The target was a bacterial transcriptional regulator of the PadR family.

Target sequence: MPSRSIDLPQGTLDLLILRTLSLEPLHGWAVSERIQQISSDVLQVQQGSLYPALHRLERRGWIKARWGTSENNRKAKFYELTKAGRRQLEIEQDAWAKLTAAVSQVLGTA

Starting nanobody, numbered sequentially along the chain: QVQLQESGGGLVQAGGSLRLSCAASGNPYDLIFMGWYRQAPGKEREFVAAIDIDGSTDYADSVKGRFTISRDNAKNTVYLQMNSLKPEDTAVYYCASLWMDYWGQGTQVTVSS

Computed backbone of the complex, before any changes:
């Protein structure tokens, strides 16, 4: 049980992608690695979920993609947060903070 | 786990055309971003063209306007149409998966003057 990763709730991957890209632009594989690194491997990004989420966020105008060259001199698709994406991230982070606090109060009542 | 097999290389006269194919198999998530690189004798491998699964493309300046990358997602095949070939295009051409860094074995293209 302690070594099992936690399944992401629906829609949570989008929030994590936005948060990760708020730190720096990244190519797609690096986004997955950063989420796992920041969560100390507690969160696992399922391989089949990552590109659909990136594509959805791009269609909504919250991230944008460009072809670029990585540090290893390799062509890659880089993603970065737009102004609209940064604003949406703030909204979603505030909502998440309120939800988790409320849930914690309920679970902590003695 | 990804397998990439290039074909269509050969000898062609300057000004001619060739179409390279890359048959791909493996995890579909490793095939979202595909591309072509080339390596001439004594030179480093260089970028030629890239394509994503939605058809967005990018090209090296040296081939732009002459080469066209395309893909057939039903057949898991990526193509490189090479027109107006020049002797400096002579190289081994490699198909690549750009998401997970997989490479094919390469196909030789030789352009004679």
């Amino acid at each position: 049980m302690p070594s099992r990763s936690i399944d992401l709730p629906q829609g949570t991957l989008d929030l994590l992608i936005l948060r990760t890209l708020s730190l720096e632009p990244l190519h797609g594989w690096a986004v997955s690695e950063r989420i796992q690194q920041i969560s100390s491997d507690v969160l696992q990004v399922q391989q089949g979920s990552l590109y659909p989420a990136l594509h959805r966020l791009e269609r909504r105008g919250w991230i944008k993609a460009r072809w670029g060259t990585s540090e290893n001199n390799r062509k890659a698709k880089f993603y970065e947060l737009t102004k609209a994406g940064r604003r949406q991230l703030e909204i979603e982070q505030d909502a998440w903070a309120k939800l988790t606090a409320a849930v914690s109060q309920v679970l902590g009542t003695a | 786990q990804v397998q990439l097999q290039e074909s269509g290389g050969g000898l062609v006269q300057a000004g001619g055309s060739l179409r390279l194919s890359c048959a791909a198999s493996g995890n579909p998530y490793d095939l979202i971003f595909m591309g072509w690189y080339r390596q001439a004798p004594g030179k480093e491998r260089e970028f030629v063209a890239a394509i994503d699964i939605d058809g967005s493309t990018d090209y090296a300046d040296s081939v732009k306007g002459r080469f066209t990358i395309s893909r057939d997602n039903a057949k898991n095949t990526v193509y490189l149409q090479m027109n107006s070939l020049k002797p400096e295009d002579t190289a081994v051409y490699y198909c690549a998966s750009l998401w997970m860094d997989y490479w094919g074995q390469g196909t030789q293209v030789t352009v004679s003057s």

Every structure described here, and every gain, loss or absence of change, was estimated by computation rather than measured.

## Y29H

Y29, in the nanobody's CDR1, lay against target Q47 and G48. Mutation to histidine was predicted to be tolerated, and the starting design remained the baseline. The smaller ring retained only the G48 contact, suggesting that contact with Q47 mattered little.

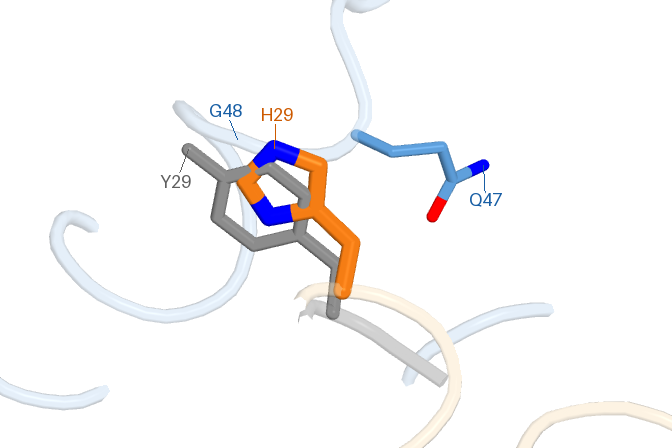
Y29H beside target Q47 and G48, with the old side chain in gray, the new one in orange and target residues in blue. Each close-up shows one of several predicted models, with close polar atoms joined by dashes; the text goes by what most predictions agree on, which may be fewer bonds.

## F33I

F33, also in CDR1, rested against target Y51, W67 and K77. With isoleucine here, predicted affinity rose, and this variant became the baseline. I33 kept W67 and K77 but gave up Y51, which the binder's W99 now reached. The smaller hydrophobic side chain may have let its neighbors settle more closely.

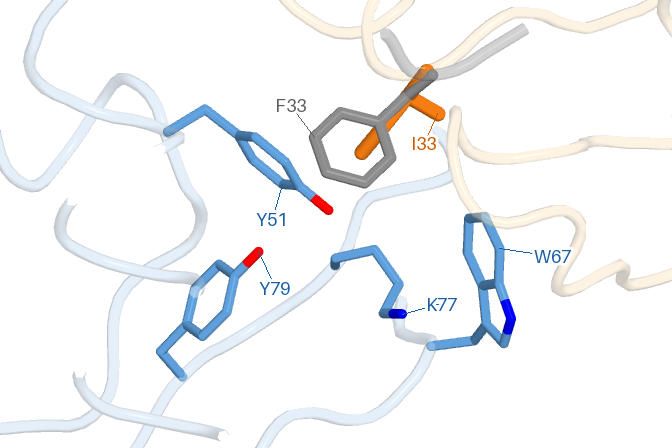
F33I with target Y51, W67, K77 and Y79.

## Y29D

In the new baseline, Y29 touched target G48 and P52. Aspartate was predicted to be harmless but was not retained. It touched only G48, and binder W99 lost target Y51. An aromatic ring again appeared dispensable at position 29.

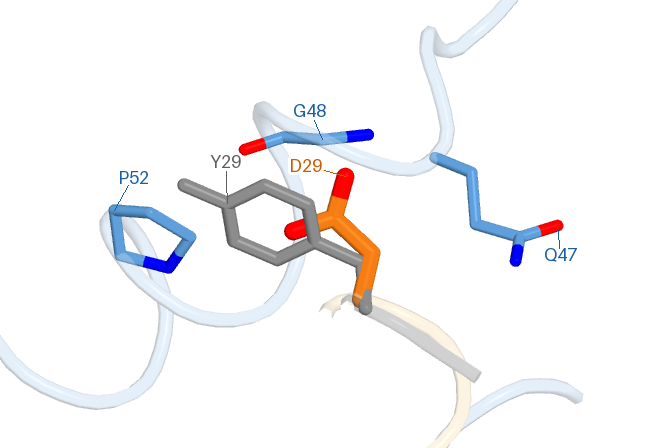
Y29D with target Q47, G48 and P52.

## D52T

D52, in CDR2, lay against target W67 and formed a salt bridge with K77. Predicted affinity fell sharply with threonine. T52 still touched both residues but could not pair with the lysine's positive charge, which probably explained the loss.

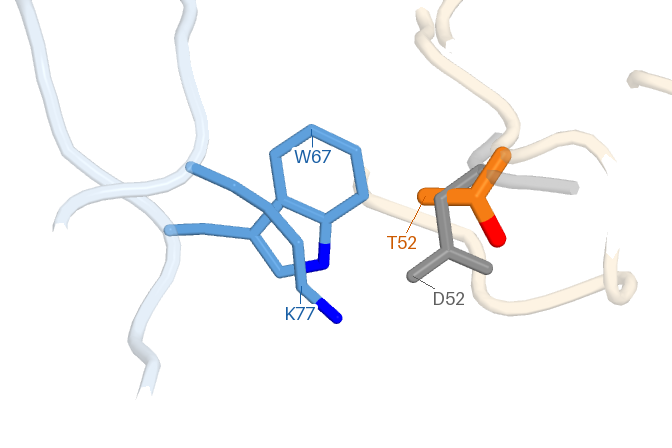
D52T with target W67 and K77.

## I53L

The neighboring I53 leaned on target Y51. Its isomer leucine left predicted affinity essentially unchanged, and the baseline stood. L53 preserved the contact, while small gains and losses elsewhere apparently balanced out.

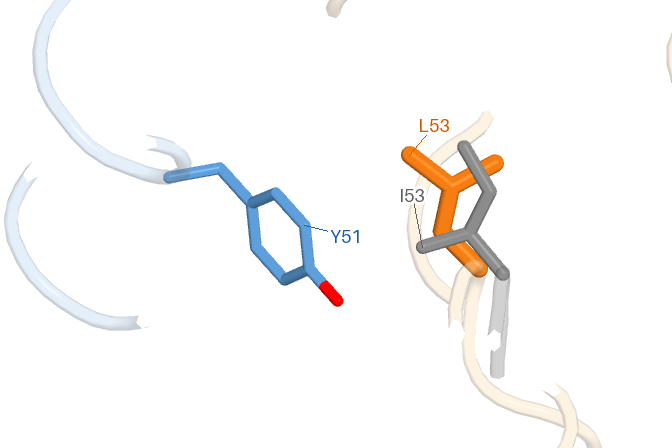
I53L with target Y51.

## Y29D+D30L+S56D

Y29 contacted target G48 and P52, D30 hydrogen-bonded to Q47, and S56 in CDR2 hydrogen-bonded to W67. The combination was predicted to be advantageous and became the baseline. D29 only grazed the target and L30 made no stable contact, whereas D56 kept the W67 bond and added a salt bridge to K77. A second carboxylate beside that lysine was the likeliest source of the gain, since Y29D alone had been neutral, although S56D was never separated from D30L.

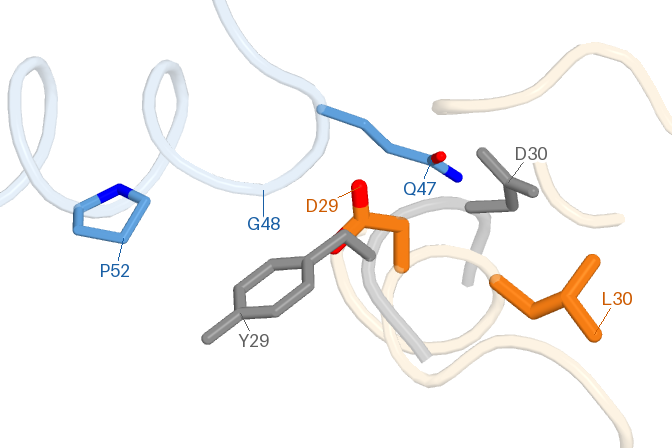
Y29D and D30L with target Q47, G48 and P52.

## D29I+D54T+L98N

D29 skimmed target Q47 and G48, D54 in CDR2 hydrogen-bonded to H55, and L98 in CDR3 lay against K75. Together these mutations were predicted to be strongly damaging. I29 touched Q47, T54 lost the H55 bond, and N98 contacted R74 and bonded to the backbone of K75. The new contacts apparently could not replace a carboxylate at H55 and a hydrophobic partner for the lysine's carbon chain, though the individual costs were unresolved.

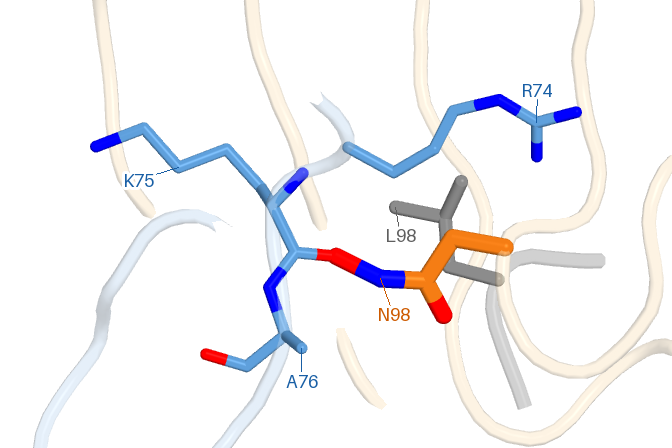
L98N with target R74, K75 and A76.

## D29N+D54Q+D56P

This variant replaced three aspartates: D29 near target Q47 and G48, D54 bonded to H55, and D56 bonded to W67 and K77. Predicted affinity fell. N29 remained peripheral, Q54 touched H55 without a hydrogen bond, and P56 only brushed W67. The lost polar interactions in CDR2 were a plausible cause, and proline may also have strained the loop.

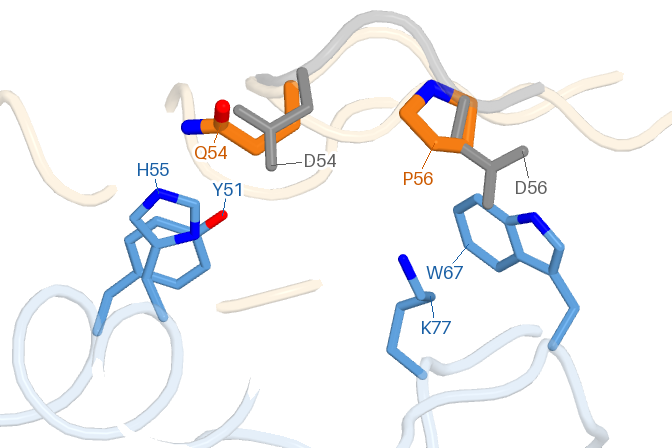
D54Q and D56P with target Y51, H55, W67 and K77.

## N27R+I51T+D56S

N27 in CDR1 had no stable target contact, I51 in CDR2 grazed target W67, and D56 engaged W67 and K77. The variant was predicted to be harmful. R27 and T51 made only marginal contacts, while S56 kept the W67 hydrogen bond without the salt bridge. This was consistent with a benefit from negative charge at 56, but did not isolate it.

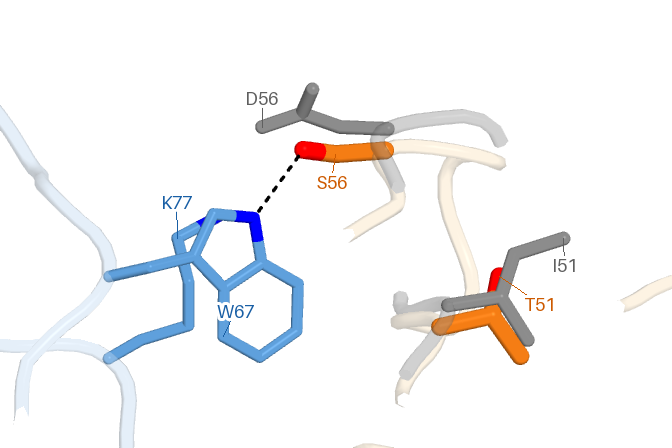
D56S and I51T with target W67 and K77.

## L98Y

L98, which rested on target K75, was next mutated alone. Tyrosine lowered predicted affinity substantially. Y98 hydrogen-bonded to target H27 and touched S70, R74 and A76, but left K75, and binder W99 lost target Y51 and L54. The larger ring probably disturbed the seating of CDR3 at a cost that its additional contacts could not offset.

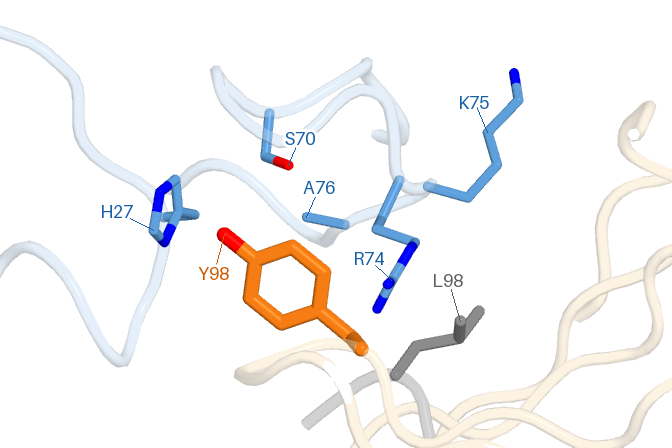
L98Y with target H27, S70, R74, K75 and A76.

## N27Y+I33Y+T57N

N27 lacked a steady partner, I33 contacted target W67 and K77, and T57 in CDR2 lightly touched W67. These mutations were predicted to be highly damaging. Y27 reached Q47, N57 remained marginal, and Y33 added a hydrogen bond to target Y79. The contacts did not explain the loss, although an aromatic ring at 33 may have crowded the site, as the earlier preference for isoleucine over phenylalanine suggested.

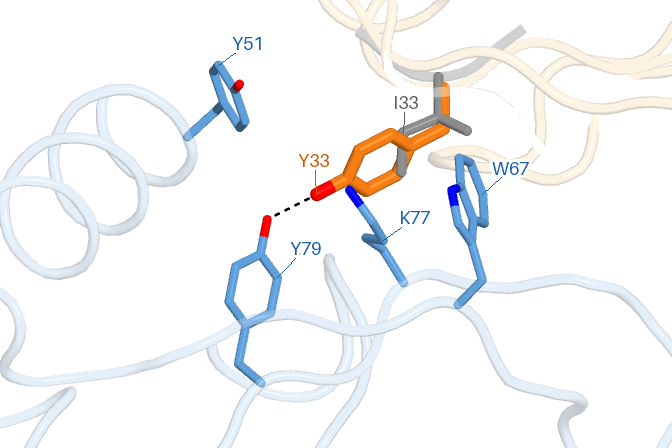
I33Y with target Y51, W67, K77 and Y79.

## I32Y

I32, in CDR1, sat against target Y51. Tyrosine was predicted to be helpful, and the variant was carried forward as the baseline. Y32 kept that contact, binder I33 also reached Y51, and binder W99 gained a backbone hydrogen bond to target W29. The broader aromatic surface may have suited the target tyrosine and drawn both loops closer.

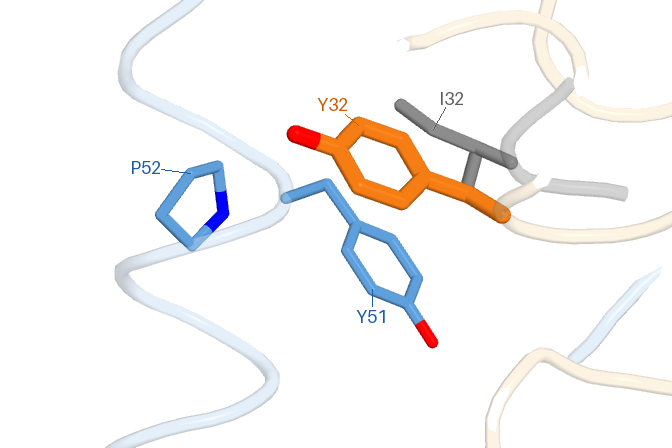
I32Y with target Y51 and P52.

## Y32I+I33D+D56S

Y32 contacted target Y51, I33 touched Y51, W67 and K77, and D56 bonded to W67 and K77. Predicted affinity fell steeply. I32 still met Y51, but D33 retained only W67, and S56 lost both polar interactions. Besides undoing the advantageous I32Y, the variant placed a charge among aromatic rings and removed a salt bridge, any of which could have contributed.

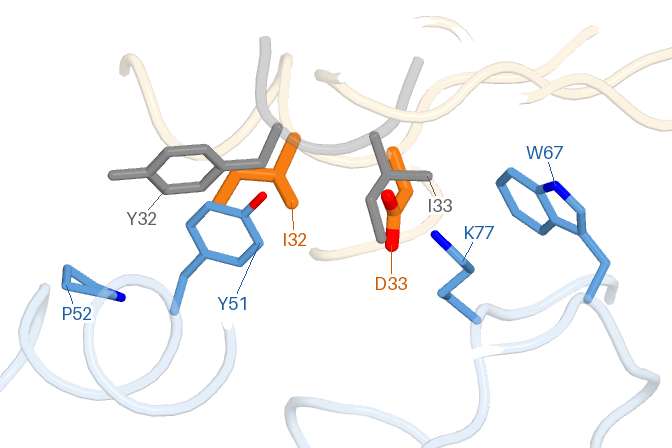
I33D and Y32I with target Y51, P52, W67 and K77.

## D54R

D54 lay against target H55 and hydrogen-bonded to it. Reversing its charge with arginine was predicted to be harmful. R54 abandoned H55 for a salt bridge with target E58. As the threonine and glutamine variants had also hinted, the short acidic side chain seemed the better match for the histidine.

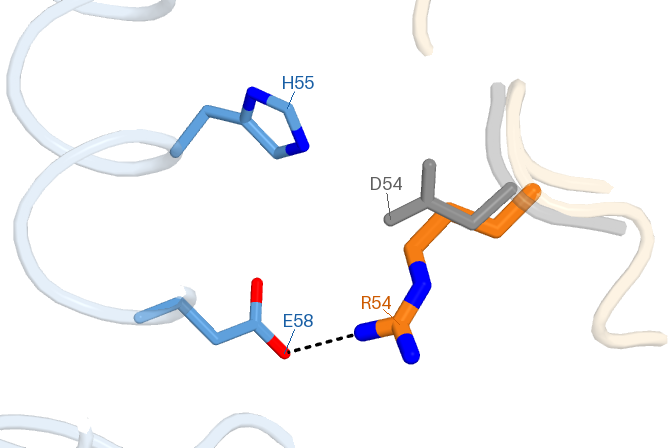
D54R with target H55 and E58.

## A50S+D56Y+D101A

A50 in CDR2 touched target W67, D56 bonded to W67 and K77, and D101 in CDR3 formed a salt bridge with R74. The combination was predicted to be severely damaging. No reliable binding arrangement emerged, so new contacts could not be assigned. Removing two acidic partners from a basic surface was a plausible explanation.

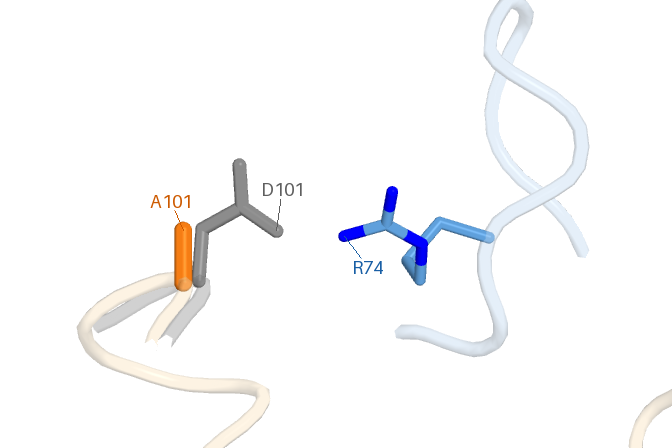
D101A with target R74, the variant overlaid on the baseline's pose.

## I53Q

I53, still against target Y51, was replaced by glutamine. The mutation was predicted to be tolerated, leaving the baseline in place. Q53 maintained the contact, as leucine had, so this position apparently required neither a particular shape nor a strictly hydrophobic residue.

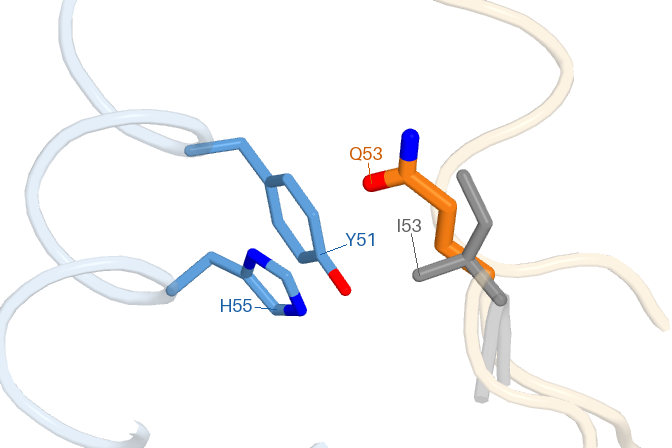
I53Q with target Y51 and H55.

## Y32F+L98G+D101S

Y32 contacted target Y51, L98 rested on K75, and D101 paired with R74. A large fall in predicted affinity followed. The nanobody shifted on the target: F32 stayed on Y51, but G98 had no stable contact and S101 only skimmed R74. Losing both CDR3 anchors probably mattered more than losing the tyrosine hydroxyl, though these effects were not separated.

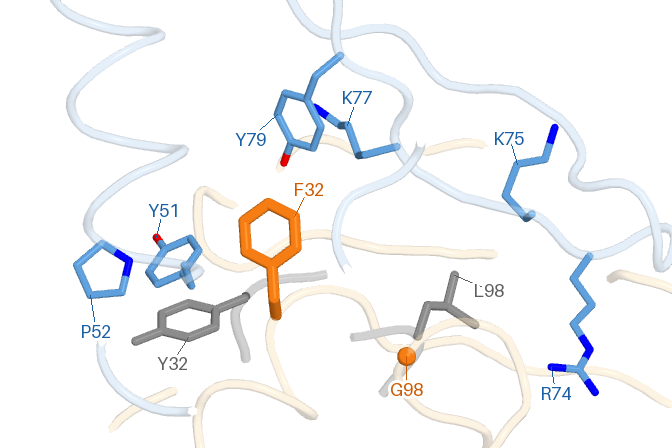
Y32F and L98G with target Y51, P52, R74, K75, K77 and Y79.

## T57I

T57 formed a backbone hydrogen bond with target W67. Isoleucine was predicted to be harmless and was not adopted. I57 lost that bond while binder D56 gained packing against W67, and the two changes may have compensated for each other.

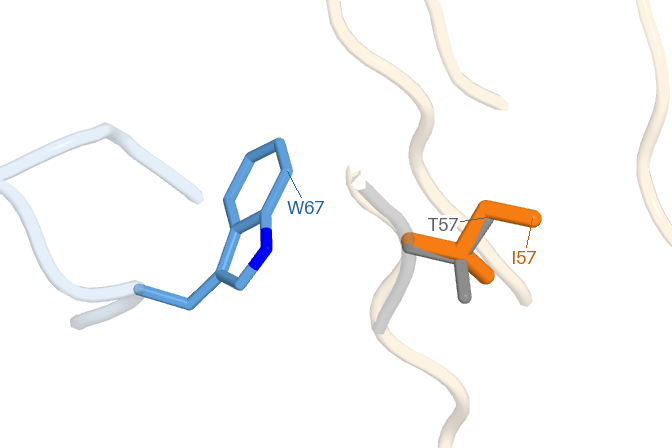
T57I with target W67.

## The resulting design and the target's preferences

The best design carried Y29D+D30L+I32Y+F33I+S56D. Its interface was modelled with confidence, and its predicted affinity was far above that of the starting nanobody.

Final sequence: QVQLQESGGGLVQAGGSLRLSCAASGNPDLLYIMGWYRQAPGKEREFVAAIDIDGDTDYADSVKGRFTISRDNAKNTVYLQMNSLKPEDTAVYYCASLWMDYWGQGTQVTVSS

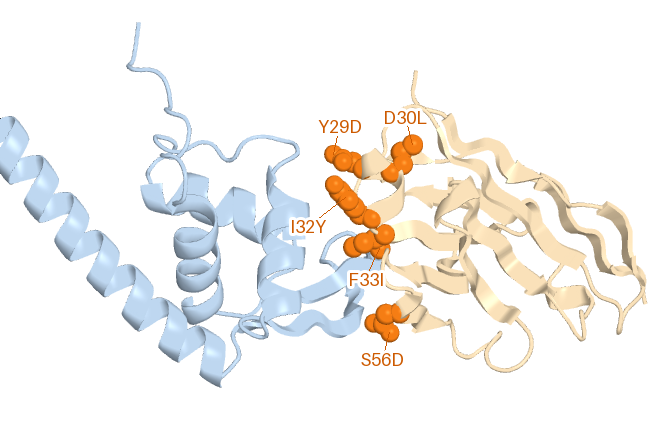
The final complex, with the target in pale blue, the nanobody in pale orange and side chains differing from the start as orange spheres.

The predictions favored acidic residues facing the target's basic strands: binder D52 and D56 at K77, and D101 at R74. D52 had the most direct support, since the other two were changed only in combinations. Binder D54 was also preferred beside target H55.

Around target Y51 and W67, they favored tyrosine at binder position 32 and the compact, hydrophobic isoleucine at 33, while leucine at 98 suited target K75. Binder Y37, F47 and D58 at K75, and W99 against W29 and the Y51 helix, also contributed contacts but were never varied. Positions 29, 53 and 57 tolerated substitution.

On this computed evidence, a design should avoid removing the interface carboxylates, placing a ring or a charge at 33, or replacing L98 with a bulky, polar or very small residue. Extra contacts were not favored when they displaced these interactions.